The target is a DUF3846 domain-containing protein from Streptomyces: MPTLLQNGYALRVEPTGGFRLLDWDADTCPQDALGADQVRSVDLTTQLIMWTDELAVPLGLPANAPARQLLHAYQANPTPVCGVAVFTGSTRAGALLGLTEDQALMLVDRYFNRHRDVPRPRR

The starting binder is a nanobody (VHH): DVQLVESGGGLVQAGGSLRLSCAASGFTVRFWKDYWGRQAPGKGREWVSDIMAGSGKTYYASSVKGRFTISRDNAKNTLYLQMNNLKPEDTALYYCVKYVLSGDLVTPVWGQGTQVTVSS

Backbone model:
Amino acid sequence: MPTLLQNGYALRVEPTGGFRLLDWDADTCPQDALGADQVRSVDLTTQLIMWTDELAVPLGLPANAPARQLLHAYQANPTPVCGVAVFTGSTRAGALLGLTEDQALMLVDRYFNRHRDVPRPRR
Amino acid sequence: DVQLVESGGGLVQAGGSLRLSCAASGFTVRFWKDYWGRQAPGKGREWVSDIMAGSGKTYYASSVKGRFTISRDNAKNTLYLQMNNLKPEDTALYYCVKYVLSGDLVTPVWGQGTQVTVSS
Repeated sequence: MPTLLQNGYALRVEPTGGFRLLDWDADTCPQDALGADQVRSVDLTTQLIMWTDELAVPLGLPANAPARQLLHAYQANPTPVCGVAVFTGSTRAGALLGLTEDQALMLVDRYFNRHRDVPRPRR
Repeated sequence: DVQLVESGGGLVQAGGSLRLSCAASGFTVRFWKDYWGRQAPGKGREWVSDIMAGSGKTYYASSVKGRFTISRDNAKNTLYLQMNNLKPEDTALYYCVKYVLSGDLVTPVWGQGTQVTVSS
């Protein structure tokens, strides 16, 4: 079992479309990754969590279409996502972990391949 | 800026082989994932194969599995696609995509493509 394939990442998805691969270690928390004092979590799978600013709607933060598009793999009718979204992992017992490299790439690929693979008019 | 240049396309008879290359040039920080796609006339874009930069694990579309092999040479920053037992339905513009990390920002970079034409 490779011990160097650790849960060392988080994926920050911005409403503007930016995808940022963050380092994650034992001192990292969702609050810092989001820049928010109060956070809300959504378990997407037993090993994958999405975090948002709990006050994103009251603060009028912009809709995050890229993050909502990722939710289609996990939710039949995804609720709107507002503000920045951060993706992390978890153990089956619910302990917070970073993403593995493969988990982070899966999320990035799901977004960029979906946009790439959808037929679009090219002029 | 990072630029991708594909090469190795051409005209080949059915049953033949070609090896495509995708060379990265320009400003480069880190490559994370590489893949090949193709676009045939009258069809949309199709994912063909990808390779993970870290693990080296490979994946293939069912239409090419067993016939195509993706590989990369990290020393040369070059992605390859070995295409064997080519069929007329493989005729397409083949293009590579690389995910680049600029600091923490993930950016896809697309090549212009190389034409593969398989005659019956």

Residues are numbered sequentially along each chain, not by an antibody scheme. All structures and binding outcomes here are computed predictions, not measurements.

The site has two parts. On a target strand, Phe19 and Leu21 form backbone hydrogen bonds with the nanobody's CDR3 loop. Beside it, a target helix presents hydrophobic Leu105, Val108 and Phe112 and acidic Glu101 and Asp109, a surface that all three CDR loops reach.

## Round 1: Positions 32, 101 and 108

Changing the binder's tryptophan 32 to histidine, leucine 101 to tryptophan and proline 108 to tryptophan gives a variant that greatly underperforms the start in silico. Originally, Trp32 bridges the target's helix and Leu21, Leu101 also touches Leu21, and Pro108 rests on target Phe112. The variant cannot be placed reliably, so lost packing and excess bulk are only possible explanations.

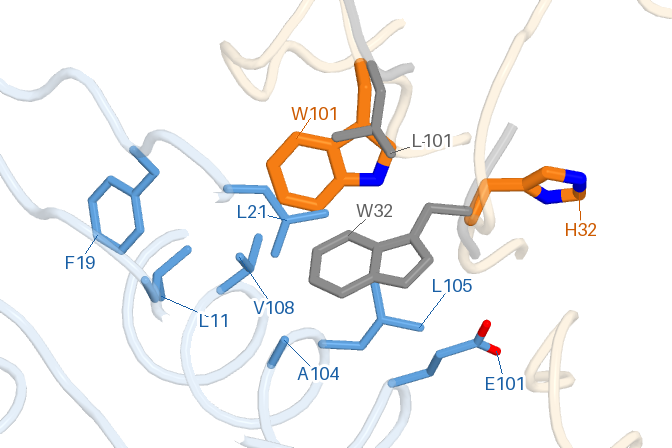
Tryptophan 32 to histidine and leucine 101 to tryptophan near target Leu21 and Glu101, with old side chains gray, new ones orange and target residues blue. These views use one predicted model apiece and draw its polar contacts as dashes; some don't hold up in repeat predictions, and the text doesn't count them.

## Round 2: Positions 35, 105 and 106

Tyrosine 35 to phenylalanine, leucine 105 to valine and valine 106 to proline together underperform the start by a wide margin, leaving no dependable model of the complex. Binder Leu105 originally covers target Gly18 and Arg20, while Val106 pairs with the backbone of target Phe19. Proline lacks an amide hydrogen and may disrupt that pairing, although it is not tested alone.

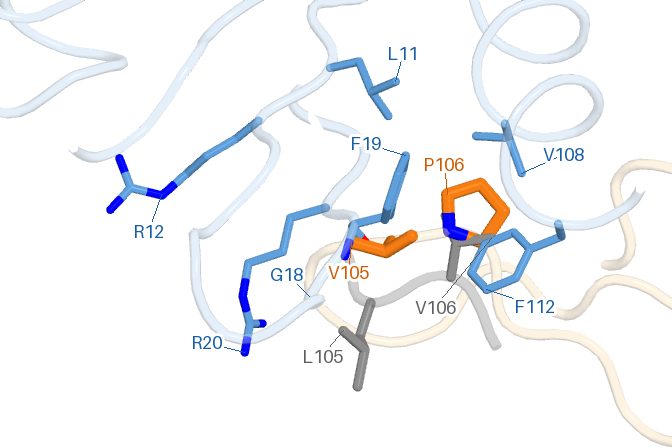
Leucine 105 to valine and valine 106 to proline, laid onto the earlier pose beside target Gly18, Phe19 and Arg20.

## Round 3: Positions 99 and 104

With tyrosine 99 to phenylalanine and aspartate 104 to glycine, the design heavily underperforms the start. The changes remove a hydroxyl that bonds to target Asp109 and a carboxylate that forms a salt bridge with target Arg20. Either loss could explain why no convincing pose emerges.

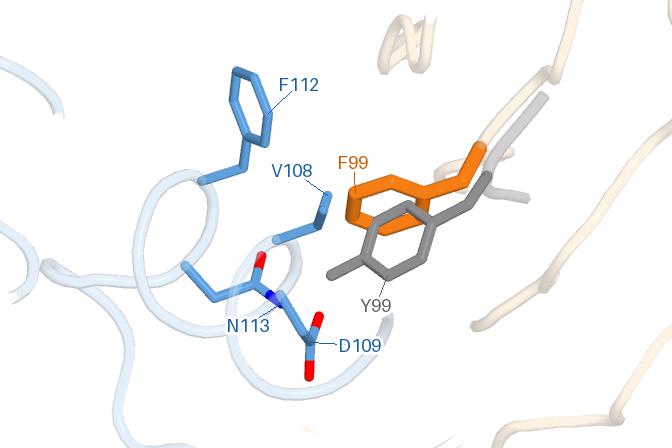
Tyrosine 99 to phenylalanine beside target Val108, Asp109 and Phe112.

## Round 4: Positions 104 and 106

Aspartate 104 to tryptophan, paired with valine 106 to isoleucine, greatly underperforms the start in silico. Tryptophan cannot supply the negative charge that complements target Arg20, while isoleucine adds bulk near target Phe19. The pose is too uncertain to separate their effects.

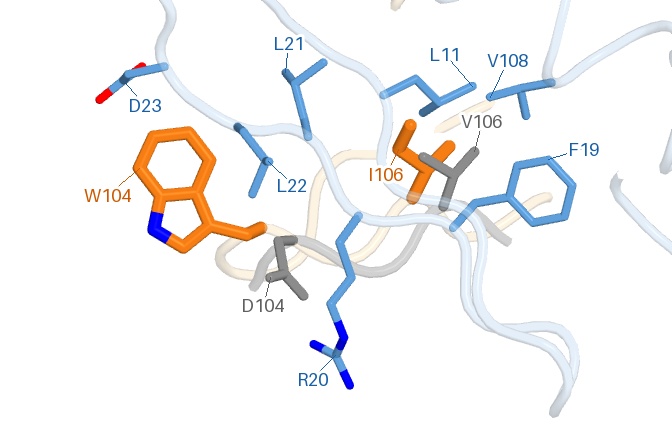
Aspartate 104 to tryptophan and valine 106 to isoleucine along target Phe19, Arg20 and Leu21.

## Round 5: Positions 99, 100 and 104

This round combines tyrosine 99 to phenylalanine, valine 100 to isoleucine and aspartate 104 to glycine, and it underperforms the start severely. Binder Val100 has no steady target contact, and enlarging it does not restore the reliable pose lost with the other two changes in round 3.

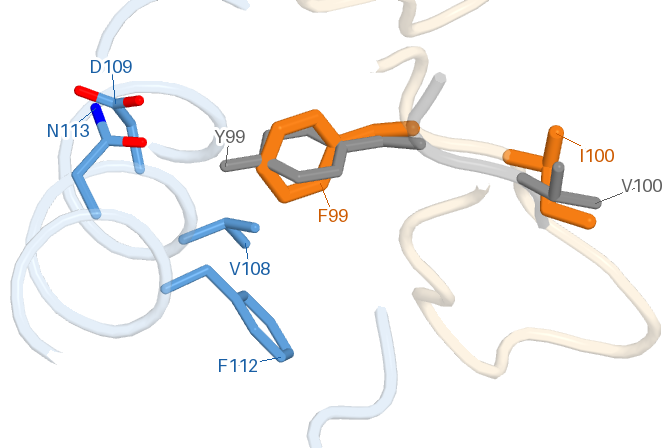
Tyrosine 99 to phenylalanine and valine 100 to isoleucine, with target Asp109 and Phe112.

## Round 6: Positions 53, 106 and 108

Alanine 53 to valine, valine 106 to isoleucine and proline 108 to alanine together outperform the start in silico, and all three are carried forward. In a shifted pose, binder Ile106 keeps the backbone bond to target Phe19 and extends its packing to Leu21 and Val108. Ala108 still touches target Phe112, and Val53 has no steady partner. Fuller hydrophobic packing may help, but no change is isolated. The tolerance of Ile106 here suggests that Trp104 is the problem in round 4.

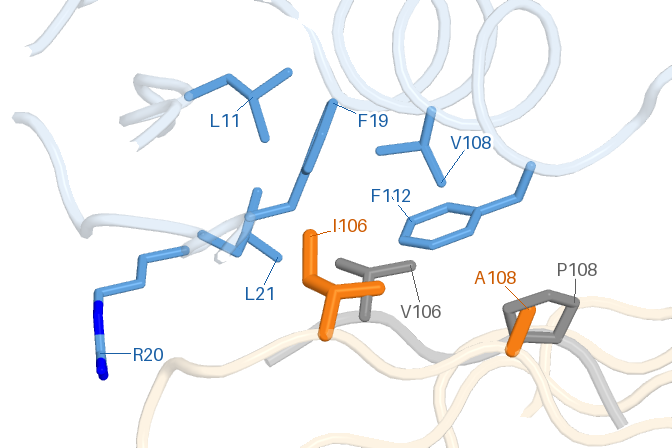
Valine 106 to isoleucine and proline 108 to alanine against target Phe19, Leu21, Val108 and Phe112.

## Round 7: Positions 50 and 104

A variant with aspartate 50 to tryptophan and aspartate 104 to tryptophan greatly underperforms the best design so far. It has no trustworthy pose. Binder Asp50 has no steady contact beforehand, so suspicion again falls on the lost salt bridge to target Arg20, though bulk at position 50 may contribute.

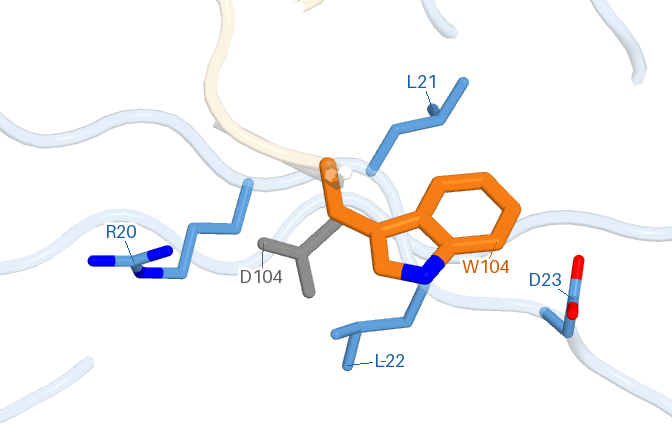
Aspartate 104 to tryptophan near target Arg20 and Leu21.

## Round 8: Positions 50 and 106

Aspartate 50 to serine with isoleucine 106 to valine roughly matches the best design so far, and neither is kept. Binder Val106 retains target Phe19 and Val108 but loses Leu21. As the pose shifts, binder Trp110 meets target Arg116, which also approaches the like charge of binder Arg45. Gains and losses may cancel, and isoleucine appears dispensable in this setting.

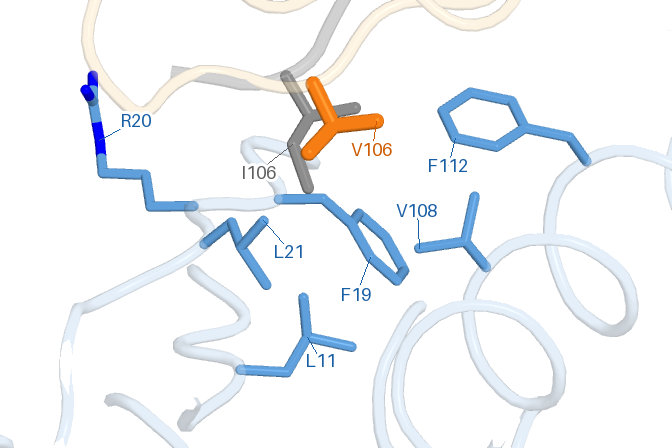
Isoleucine 106 to valine among target Phe19, Leu21 and Val108.

## Round 9: Positions 59 and 105

Tyrosine 59 to tryptophan and leucine 105 to tyrosine together underperform the best design so far by a large margin. Binder Tyr105 stays on target Arg20 and gains a hydrogen bond to Glu14, but leaves Gly18. Position 59 loses its glancing contact with target Asp102. The new bond apparently does not compensate.

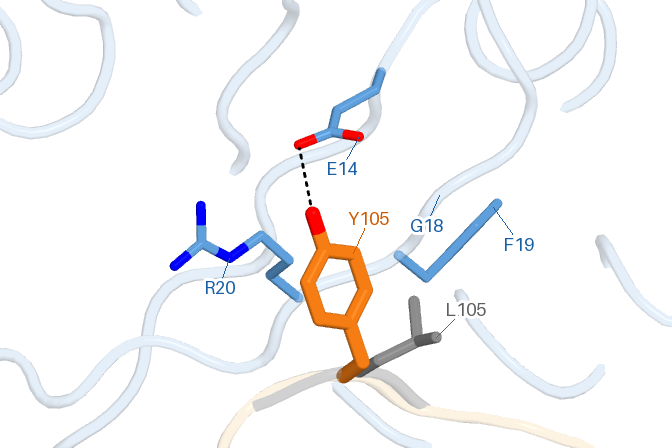
Leucine 105 to tyrosine beside target Glu14, Gly18 and Arg20.

## Round 10: Positions 59 and 105 again

With tyrosine 59 to phenylalanine and leucine 105 to isoleucine, the variant underperforms the best design so far, though less sharply. The contacts with target Asp102 and Gly18 again disappear. Leucine's shape may suit the surface that glycine leaves open, but both rounds also alter position 59.

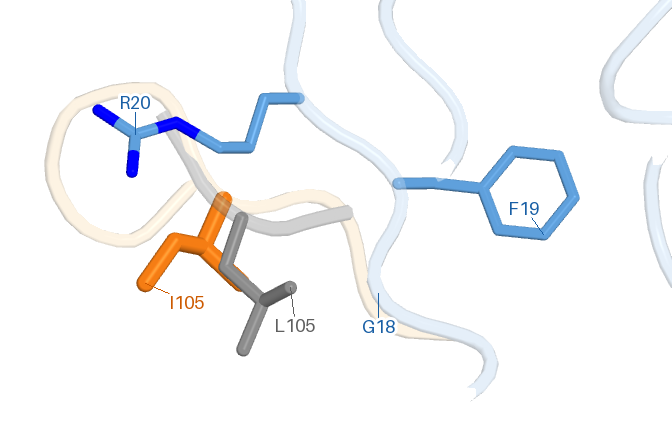
Leucine 105 to isoleucine beside target Gly18, Phe19 and Arg20.

## Round 11: Positions 28 and 58

Threonine 28 to asparagine plus threonine 58 to isoleucine outperforms the best design so far in silico, and both changes are kept. Neither position touches the target steadily, before or after. Binder Lys57, however, gains a salt bridge to target Asp102, so the benefit may come indirectly from the positioning of CDR2.

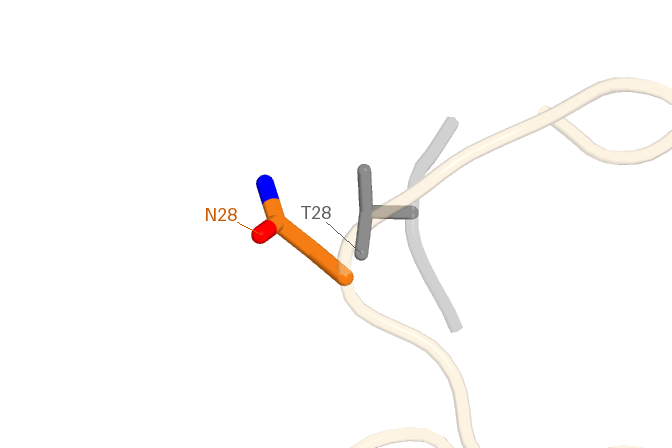
Threonine 28 to asparagine, with no target residue near enough to draw.

## Round 12: Positions 32 and 59

Changing tryptophan 32 to phenylalanine and tyrosine 59 to histidine yields a variant that heavily underperforms the best design so far. Binder Phe32 keeps target Leu21 and Leu105 but loses Ala104, Val108 and Glu101, having no ring NH to donate a hydrogen bond. His59 loses the light touch on target Asp102, and the pose shifts. Giving up helix contacts without replacing them is a plausible cause.

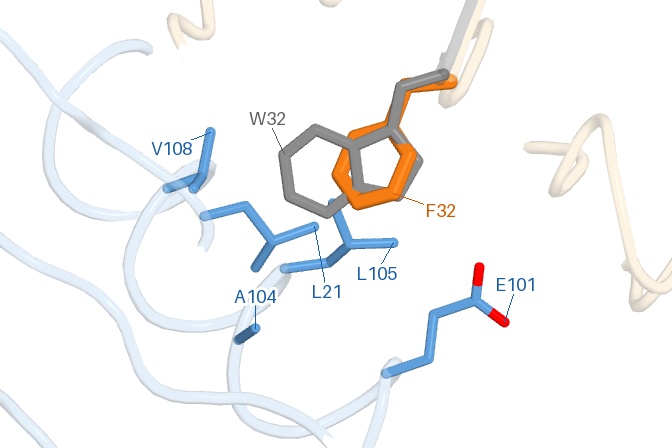
Tryptophan 32 to phenylalanine facing target Leu21, Glu101 and Leu105.

## Round 13: Positions 32 and 52

Tryptophan 32 to leucine with methionine 52 to arginine performs about level with the best design so far, which stays unchanged. Binder Leu32 touches only target Leu105, from which binder Lys33 and Tyr99 withdraw. Position 52 trades packing on target Glu101 and Leu105 for salt bridges to Asp102 and Asp109, albeit near positive Arg116. Binder Arg30 also pairs with Glu101. Charge pairing seems to offset the lost packing.

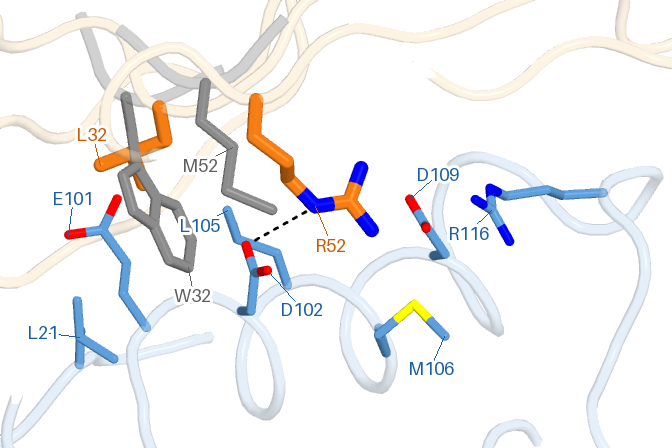
Methionine 52 to arginine and tryptophan 32 to leucine near target Asp102, Leu105 and Asp109.

## Round 14: Positions 32 and 54

Tryptophan 32 to leucine with glycine 54 to arginine outperforms the best design so far in silico, and both are carried forward. Leu32 again touches only target Leu105. Where glycine has no steady contact, Arg54 forms a salt bridge with target Glu101, lies against Met1 and Leu4, and bonds to the backbone of Pro2.

The pose shifts, pairing binder Arg30 with target Glu101, Tyr35 with the backbone of target Phe112, and Trp47 with target Asp117. Meanwhile, Tyr99 stops packing against target Leu105, and Ile106 against target Phe19. Since round 13 shares Leu32, arginine appears better placed at 54, with Met52 retained, than at 52.

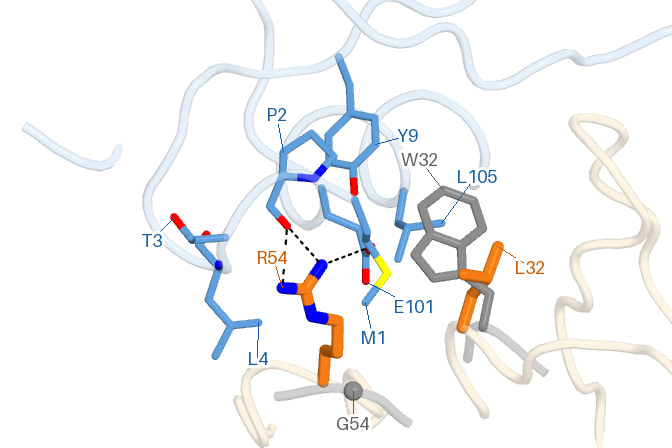
Tryptophan 32 to leucine and glycine 54 to arginine near target Met1, Pro2, Leu4, Glu101 and Leu105.

## Round 15: Positions 30 and 99

Arginine 30 to leucine and tyrosine 99 to arginine together greatly underperform the best design so far. Leu30 gives up target Met1 and the salt bridge to Glu101. Arg99 keeps target Val108 and Phe112 and replaces the hydrogen bond to Asp109 with a salt bridge, but the pose moves, and binder Tyr35 switches its bond from Phe112 to Asp109. Either the lost charge pair or this rearrangement could be responsible.

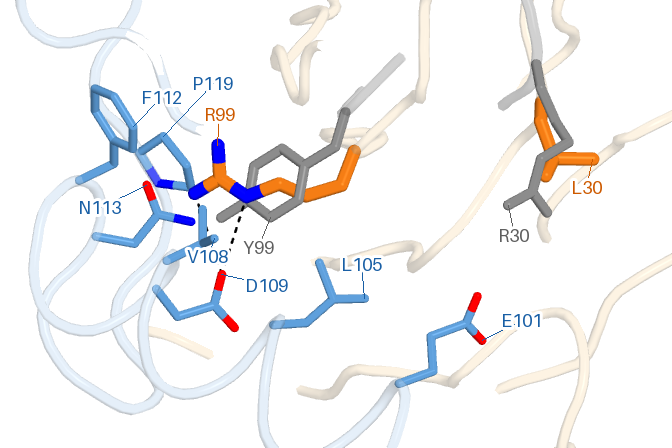
Tyrosine 99 to arginine and arginine 30 to leucine near target Glu101, Asp109 and Phe112.

## The resulting design

The overall best comes from round 14 and far outperforms the start in silico: DVQLVESGGGLVQAGGSLRLSCAASGFNVRFLKDYWGRQAPGKGREWVSDIMVRSGKIYYASSVKGRFTISRDNAKNTLYLQMNNLKPEDTALYYCVKYVLSGDLITAVWGQGTQVTVSS

It differs from the start by carrying Asn28, Leu32, Val53, Arg54, Ile58, Ile106 and Ala108, and its interface is predicted with confidence.

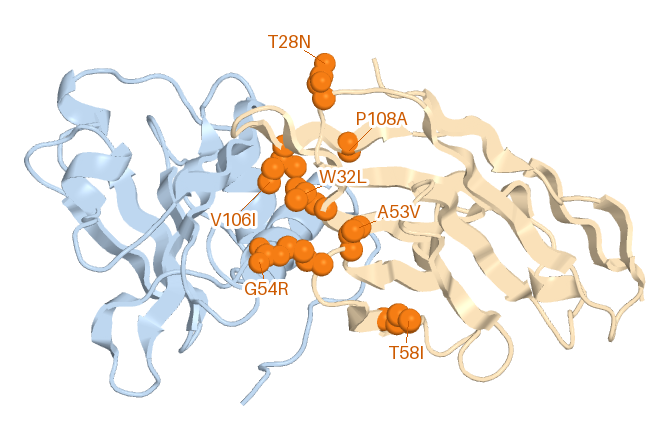
The final complex, with the target pale blue, the binder pale orange and side chains that differ from the start as orange spheres.

Along the target strand, the predictions favor backbone pairing through binder positions 104 and 106, with aspartate at 104 facing target Arg20, leucine at 105, and isoleucine or valine at 106. On the helix, they favor binder Tyr99 against target Val108, Asp109 and Phe112, and hydrophobic residues at 32 and 52 against target Leu105. Positive side chains surround this core: binder Arg30 and Arg54 meet target Glu101, Lys57 meets target Asp102, and Lys33 meets target Asp109.

Because the changes come in groups, the cautions are inferences. The predictions argue against removing the charge at 104, placing proline in the paired backbone, replacing Tyr99 or the binder's Tyr59 and Leu105 together, and shrinking residue 32 without adding contacts elsewhere.